Researcher: The target is the ribosomal silencing factor RsfS from Actinomycetes, with this sequence: MSATDRSLELTRAAAQAAADKLATSITAIDVSDQLAITDTFVIASAESERQVNAIVDAVEEALLPLGAKPQRREGRASGRWVLIDFGDIVLQAFHEEDREFYDLERLWQDCPVIEIELDEPADA

The starting minibinder is: PSYVERVRKKFWRMYYAQGSGKSLIEVEFFISLALALVDILLKSGNRKLAERFVEIFLEAFEKMLKQ

Structure prediction before any mutation:
């Protein structure tokens, strides 16, 4: 089963919000073959704890008007690994050192990557 | 006890057994986050993936405690 159109809409909005906050890496993964409730993981990284939290804030702000409300939040105080469960999608935001250290991506490495076209700045 | 509670006990037993210099607050944040991901995987019906995550995270957690 592939991710729903609704989940893809939320995924794009989350990825765009992370990109707007200059995430160093953004990956969206279709986990719907492995998980019955969650359709996608959005995984973002940043170089500082402050930037990680800014990404999380931006994603929450972008998804709220789309009707996606956080069901669970973990790790906000640390800014090293923050997880927000929106139901249909799950955001994970890492300080990039911790992303490499835990190497959790091997758990979903066989899941399809979702290619997301992000808006570029209007000026250069 | 539930699977989540058995996993919680395993993480805390490792912390106390290692004599780590990491603070209780720091360790609590990582354990809470790991358990949140376990819950997400379980509620989606994939206990096998949850067990594999726990296996991988315990290895990383032990390394983190030794820092």
């Amino acid at each position: 089963m592939s991710a729903t159109d609704r989940s893809l809409e939320l995924t794009r909005a989350a990825a765009q919000a992370a990109a707007d906050k200059l995430a160093t890496s953004i990956t969206a993964i279709d986990v719907s073959d492995q998980l019955a409730i969650t359709d996608t993981f959005v995984i973002a990284s940043a170089e500082s704890e402050r930037q990680v939290n800014a990404i999380v804030d931006a994603v929450e702000e972008a998804l709220l008007p789309l009707g996606a409300k956080p069901q669970r939040r973990e790790g906000r105080a640390s800014g090293r690994w923050v997880l927000i469960d929106f139901g249909d999608i799950v955001l994970q935001a890492f300080h990039e050192e911790d992303r490499e250290f835990y190497d959790l991506e091997r758990l979903w490495q066989d899941c399809p990557v979702i290619e997301i076209e992000l808006d570029e700045p209007a000026d250069a | 006890p539930s699977y989540v509670e058995r996993v919680r006990k395993k993480f805390w037993r490792m912390y106390y057994a290692q004599g780590s210099g990491k603070s209780l607050i720091e360790v609590e944040f990582f354990i809470s986050l790991a358990l949140a991901l376990v819950d997400i995987l379980l509620k989606s019906g994939n206990r096998k993936l949850a067990e594999r995550f726990v296996e991988i995270f315990l290895e990383a957690f032990e390394k983190m405690l030794k820092q």

How does it sit?

Modeller: Every structure and outcome here is computed, not measured. Binder helix 2 lies across target strand residues Arg72, Glu74, Trp81 and Leu83, and its end meets the target loop from Gln34 to Thr38. Helix 3 rests against target Phe101, Tyr102 and Leu107. Mutations are always in the binder, and each mutant is compared with the template, the best design so far.

Researcher: Binder Ala36 sits against target Arg72 and Glu74. Does A36V help or hurt?

Modeller: It is predicted to hurt. The mutant cannot be placed reliably, perhaps because a branched side chain lacks room against the strand.

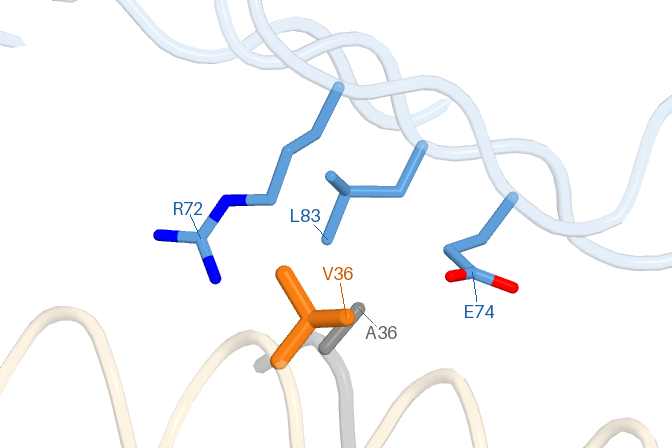
A36V, with the old side chain gray, the new one orange, and target Arg72, Glu74 and Leu83 blue. The close-ups each come from a single predicted structure, whose polar contacts are dashed; the discussion ignores those that don't recur across predictions.

Researcher: Binder Ser44 touches target Leu35 and hydrogen-bonds to the backbone of target Ala36, Ile37 and Thr38. With S44W, should we expect improvement?

Modeller: No, expect a decline. No dependable binding geometry emerges. Tryptophan lacks serine's hydroxyl and probably crowds this loop.

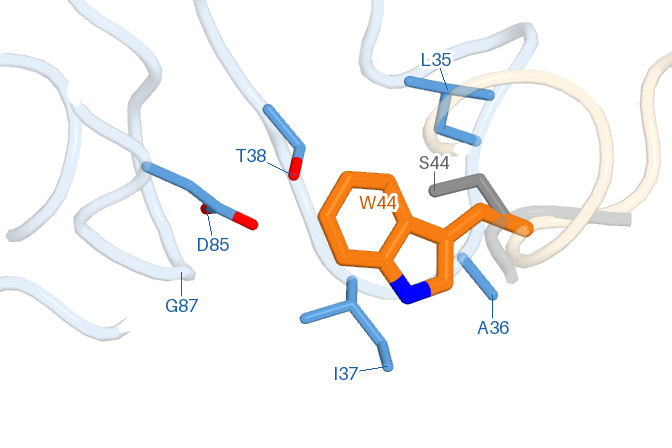
S44W beside target Leu35, Ala36, Ile37 and Thr38.

Researcher: Is S44M, replacing the same loop-binding serine, likely to make the binder stickier?

Modeller: No, likely far less sticky, again with uncertain placement. A flexible side chain fails too, suggesting that the loop prefers a small hydrogen-bonding partner.

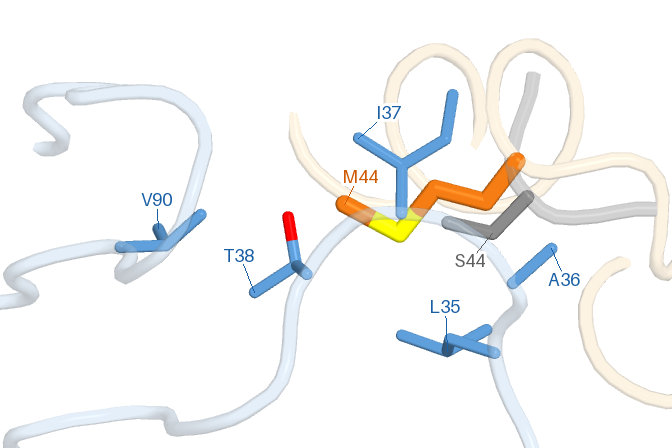
S44M with target Leu35 through Thr38 and Val90.

Researcher: Binder Ile56 touches target Arg106 and Leu107, and binder Ala60 touches target Tyr102. Does I56W with A60T lose or gain affinity?

Modeller: Neither, in the prediction. The tryptophan keeps the same partners and the threonine adds target Phe101, while binder Phe53 loses target Trp81. This face seems to tolerate extra bulk without benefiting.

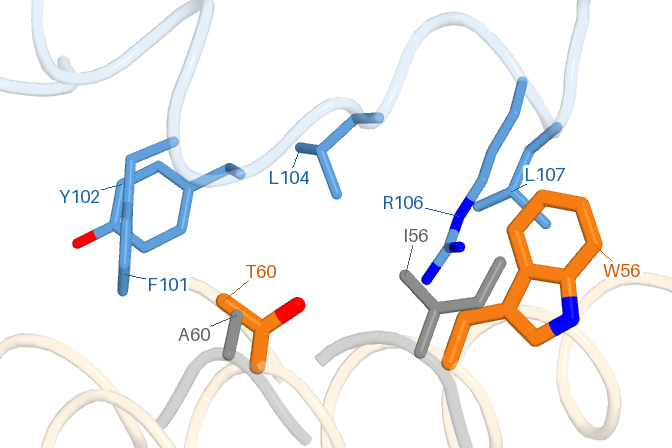
I56W and A60T with target Phe101, Tyr102, Arg106 and Leu107.

Researcher: Does S44W at the target loop help or hurt when paired with A60I, which replaces the alanine against target Tyr102?

Modeller: The pair is predicted to hurt, leaving the binder's position unclear. S44W alone also declines, so it may be responsible.

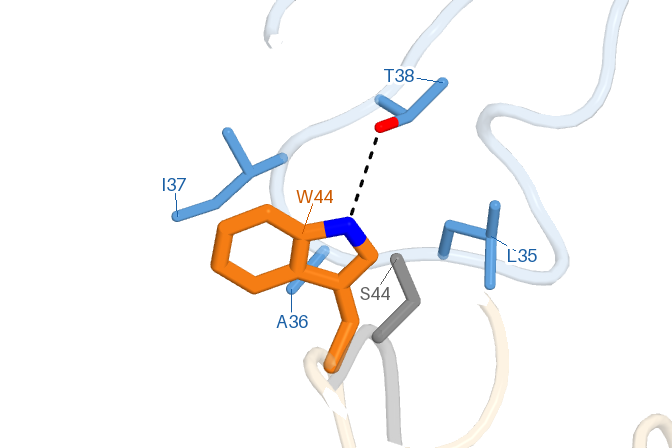
S44W next to target Leu35 through Thr38.

Researcher: Binder Asp39 forms a salt bridge with target Arg72. Should we expect D39W to improve the binder?

Modeller: No, expect a decline. Tryptophan only grazes the arginine, and some helix 3 packing disappears. Losing the charge pair probably matters, even though binder Glu59 gains one with target Arg106.

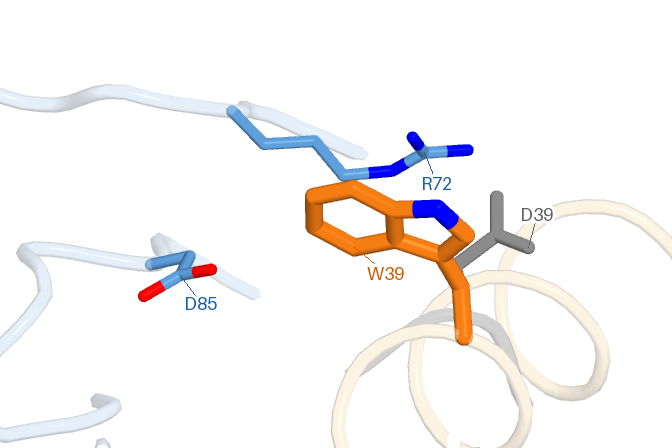
D39W with target Arg72 and Asp85.

Researcher: Binder Ile40 rests on target Leu83, Asp85 and Val90, and binder Lys63 on target Phe101. Is I40E with K63I likely to be stickier?

Modeller: No, likely far less sticky, with no trustworthy arrangement of the complex. A carboxylate among hydrophobic residues and an aspartate is a plausible cause, though the two mutations are not separated.

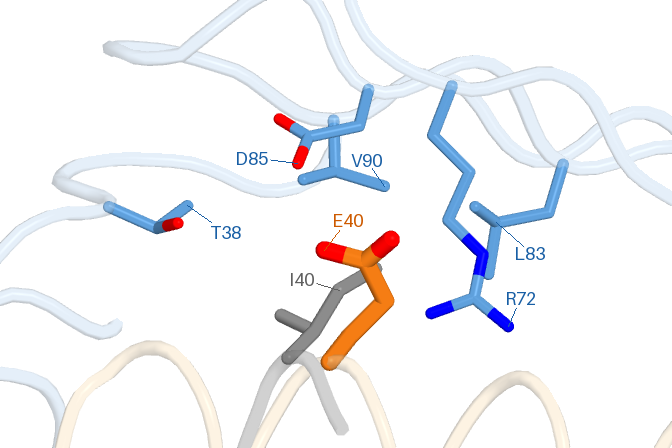
I40E with target Arg72, Leu83, Asp85 and Val90.

Researcher: Binder Ser32 skims target Arg72 and Glu74, while binder Leu33 contacts target Glu74, Trp81, Val82 and Leu83. Does S32N with L33S lose or gain affinity?

Modeller: It gains a great deal of predicted affinity and becomes the template. Binder Ser33 lies against target Trp81 and hydrogen-bonds to its backbone, while binder Asn32 hardly reaches target Glu74. Binder Ala34 now meets target Trp81, and binder Ala36 meets target Leu83. The smaller serine may let the helix settle closer, but the credit belongs to the pair.

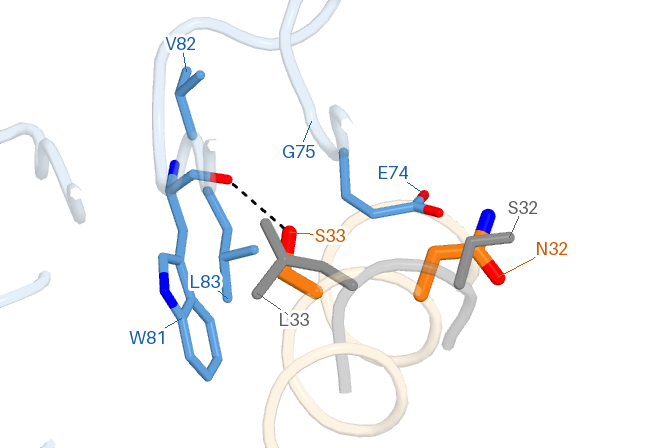
L33S and S32N with target Glu74, Trp81, Val82 and Leu83.

Researcher: Binder Phe53 and Phe57 both touch target Leu107, and the latter also target Trp81. Does F53W with F57L help or hurt?

Modeller: Neither, as modelled. The tryptophan adds target Phe41 and a hydrogen bond to the backbone of target Leu107, but the leucine misses target Trp81. These changes may cancel.

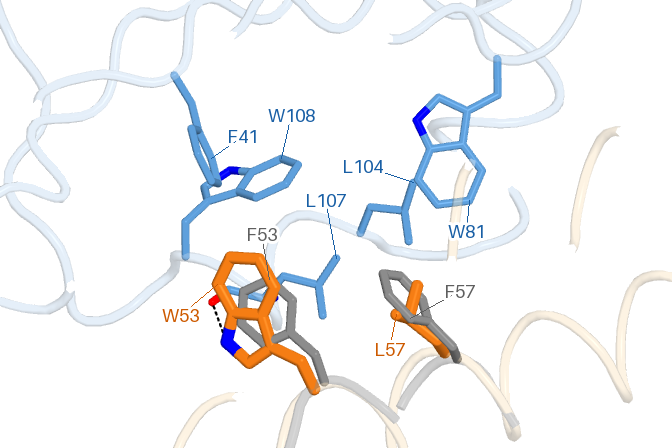
F53W and F57L with target Phe41, Trp81 and Leu107.

Researcher: If F57W alone replaces that phenylalanine against target Trp81 and Leu107, should we expect improvement?

Modeller: No, expect a large decline. Binder Trp57 keeps target Trp81 but loses target Leu107, so the larger ring probably fits poorly between them.

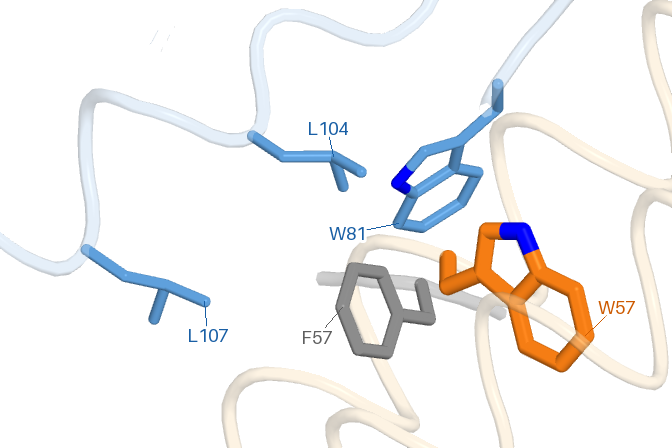
F57W with target Trp81, Leu104 and Leu107.

Researcher: Binder Phe53 contacts target Leu107, and binder Gln67, at the chain's end, contacts target Phe101. Is F53W with Q67R likely to be stickier?

Modeller: No, likely unchanged. The tryptophan adds target Phe41 and Trp108. The arginine forms a salt bridge with target Asp98 but approaches target Arg80. That repulsion, and packing lost by binder Ile40, may offset the gains.

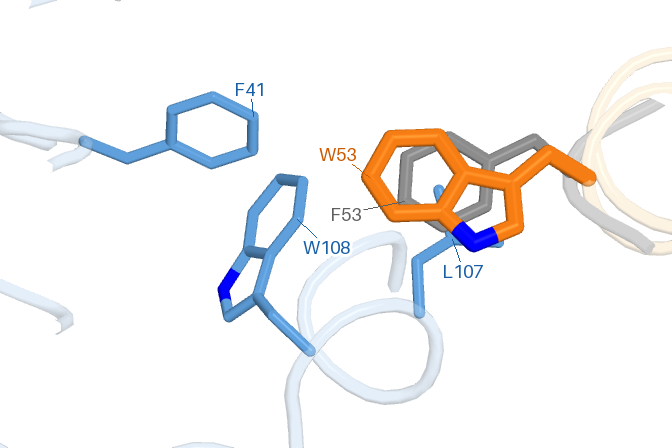
F53W with target Phe41, Leu107 and Trp108.

Researcher: Binder Phe29 lies against target loop residues Ala77 and Ser78. Does F29D lose or gain affinity?

Modeller: It makes a large predicted gain and joins the template. Binder Asp29 touches target Gly75 and hydrogen-bonds to the backbone of target Ala77 and Ser78, as well as that serine's side chain. A short polar residue seems to suit this loop better than an aromatic ring.

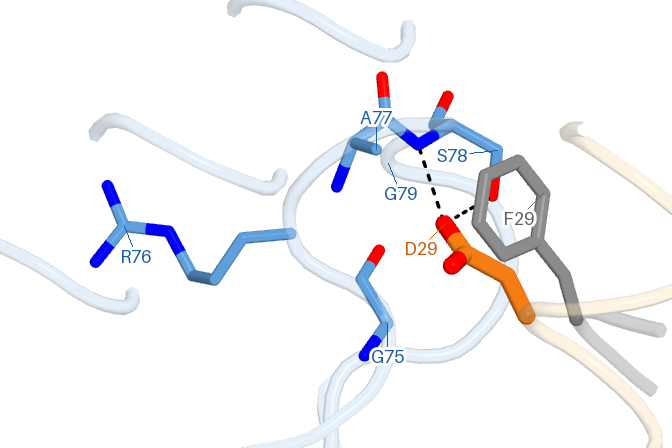
F29D with the target loop from Gly75 to Gly79.

Researcher: Binder Leu41 touches target Leu35 and Trp108. Does L41A help or hurt?

Modeller: It is predicted to help and is carried forward. Alanine scarcely reaches target Leu35, but farther along, binder Glu26 gains a salt bridge with target Arg80 and binder Ile25 meets target Ala77. The helix may shift, though other contacts are lost and the cause is unclear.

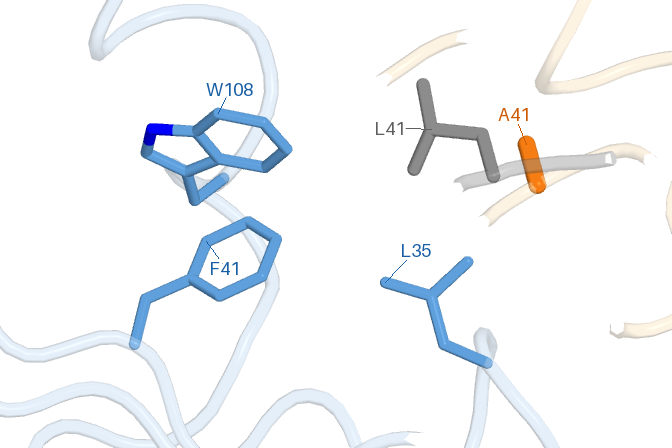
L41A with target Leu35, Phe41 and Trp108.

Researcher: Binder Ala34 rests against target Trp81. Should we expect improvement from A34Y?

Modeller: No, expect a steep decline. Tyrosine keeps that contact, but binder Phe57 loses target Trp81, Leu104 and Leu107. The added ring probably displaces it.

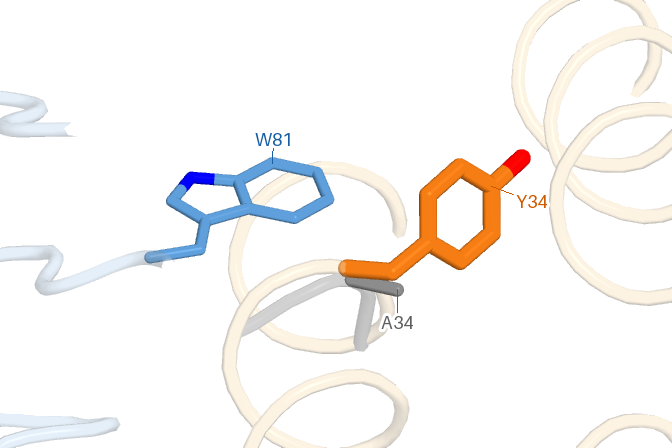
A34Y beside target Trp81.

Researcher: Binder Ile25 touches target Ala77 and Ser78, and binder Gln67 touches target Phe101. Is I25E with Q67N likely to be stickier?

Modeller: No, likely about the same. The glutamate retains target Ala77 and the asparagine retains target Phe101, suggesting that these edge positions are permissive.

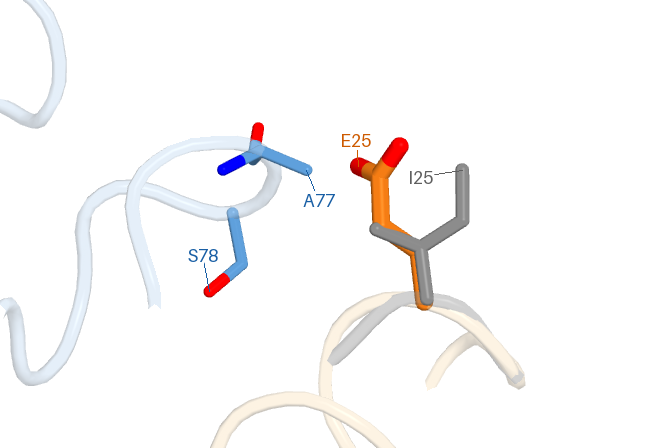
I25E with target Ala77 and Ser78.

Researcher: Binder Glu26 touches target Ser78 and pairs with target Arg80, close to target Asp98. Does E26Q lose or gain affinity?

Modeller: Neither gain nor loss is predicted. Glutamine just brushes target Ser78. Removing the charge sacrifices the salt bridge but may also relieve repulsion from the aspartate.

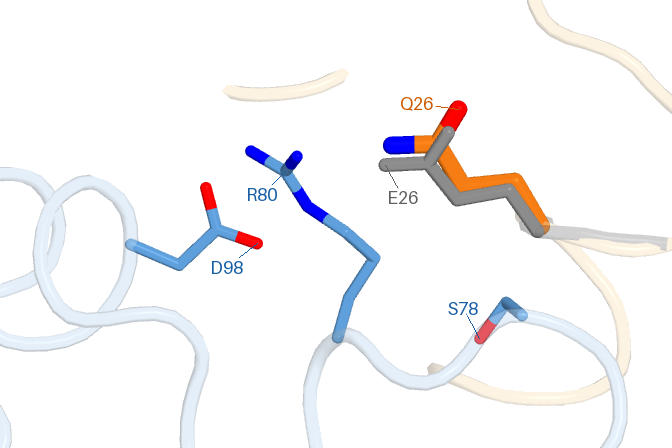
E26Q with target Ser78, Arg80 and Asp98.

Researcher: Binder Ser33 hydrogen-bonds to the backbone of target Trp81. Does S33F help or hurt?

Modeller: It hurts, in the prediction. The ring reaches target Trp81, Val82, Leu83, Gln92 and Phe94, yet the hydrogen bond goes and binder Ala34 leaves target Trp81. Like the earlier leucine, it may hold the helix away.

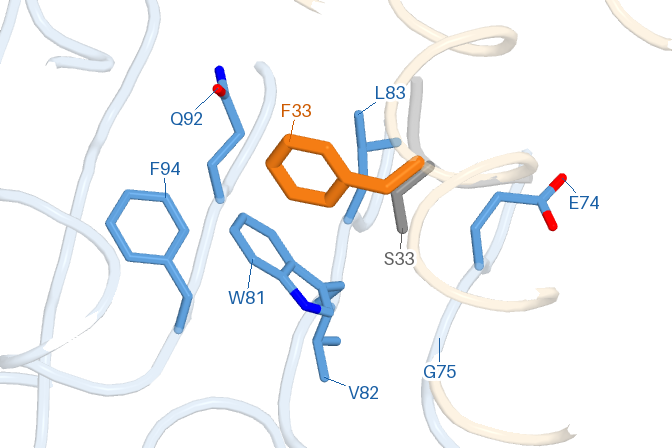
S33F with target Trp81, Val82, Leu83, Gln92 and Phe94.

Researcher: Binder Ile40 now touches target Leu35 and Ile37, and binder Phe57 touches target Trp81, Leu104 and Leu107. Should we expect improvement from I40A with F57W?

Modeller: No, expect a large decline. The alanine makes little contact, and the tryptophan misses target Leu104. F57W alone is very damaging on an earlier template, so the share due to I40A is unknown.

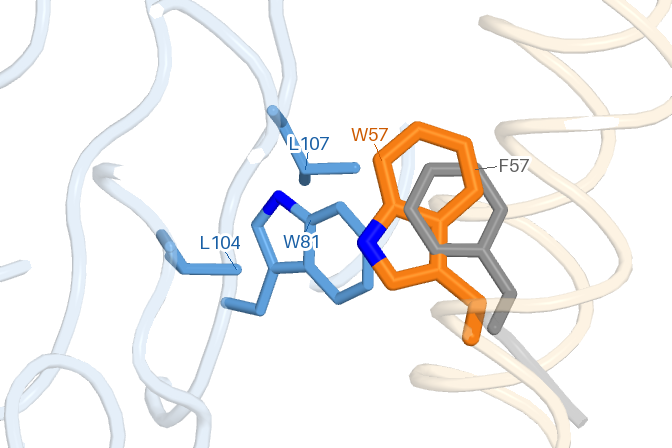
F57W among target Trp81, Leu104 and Leu107.

Researcher: Binder Asp29 hydrogen-bonds to target Ala77 and Ser78, and binder Arg52 touches target Leu107. Is D29S with R52K likely to be stickier?

Modeller: No, likely unchanged. The lysine keeps target Leu107, while the serine touches target Gly75 without those hydrogen bonds. The benefit of F29D may therefore owe more to replacing the ring with something small and polar than to particular bonds.

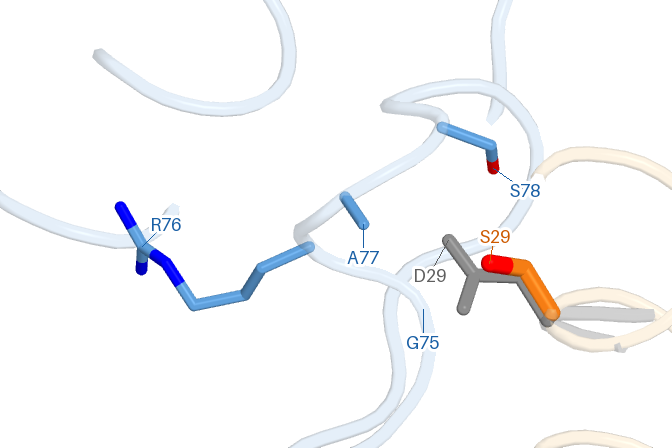
D29S with target Gly75, Arg76, Ala77 and Ser78.

Researcher: Which design is best overall?

Modeller: The template carrying F29D, S32N, L33S and L41A, which is predicted to bind far better than the start and has a confidently modelled interface: PSYVERVRKKFWRMYYAQGSGKSLIEVEDFINSALALVDIALKSGNRKLAERFVEIFLEAFEKMLKQ

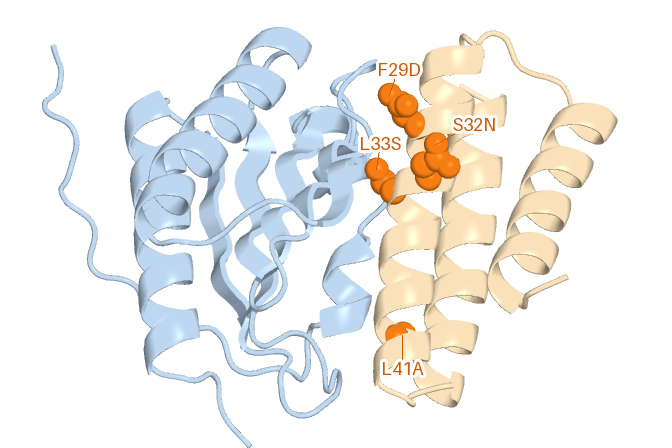
The whole final complex, with the target pale blue, the binder pale orange, and side chains that differ from the start as orange spheres.

Researcher: What does this target want from a binder?

Modeller: The predictions favor a close-fitting helix 2. On the binder, that means a small polar residue at 29, serine at 33 for the backbone of target Trp81, and alanine at 34, 36 and 41. They favor keeping binder Asp39 opposite target Arg72, binder Ser44 against the loop around target Ile37, and probably a hydrophobic residue at binder position 40.

On helix 3, they favor binder Phe57 spanning target Trp81, Leu104 and Leu107, although leucine is tolerated there alongside F53W. Extra bulk at binder positions 53, 56 and 60 brings no predicted gain in the pairs tried. The changes to avoid are bulky residues at binder positions 29, 33, 34 and 44, valine at 36, and tryptophan at 39 or 57.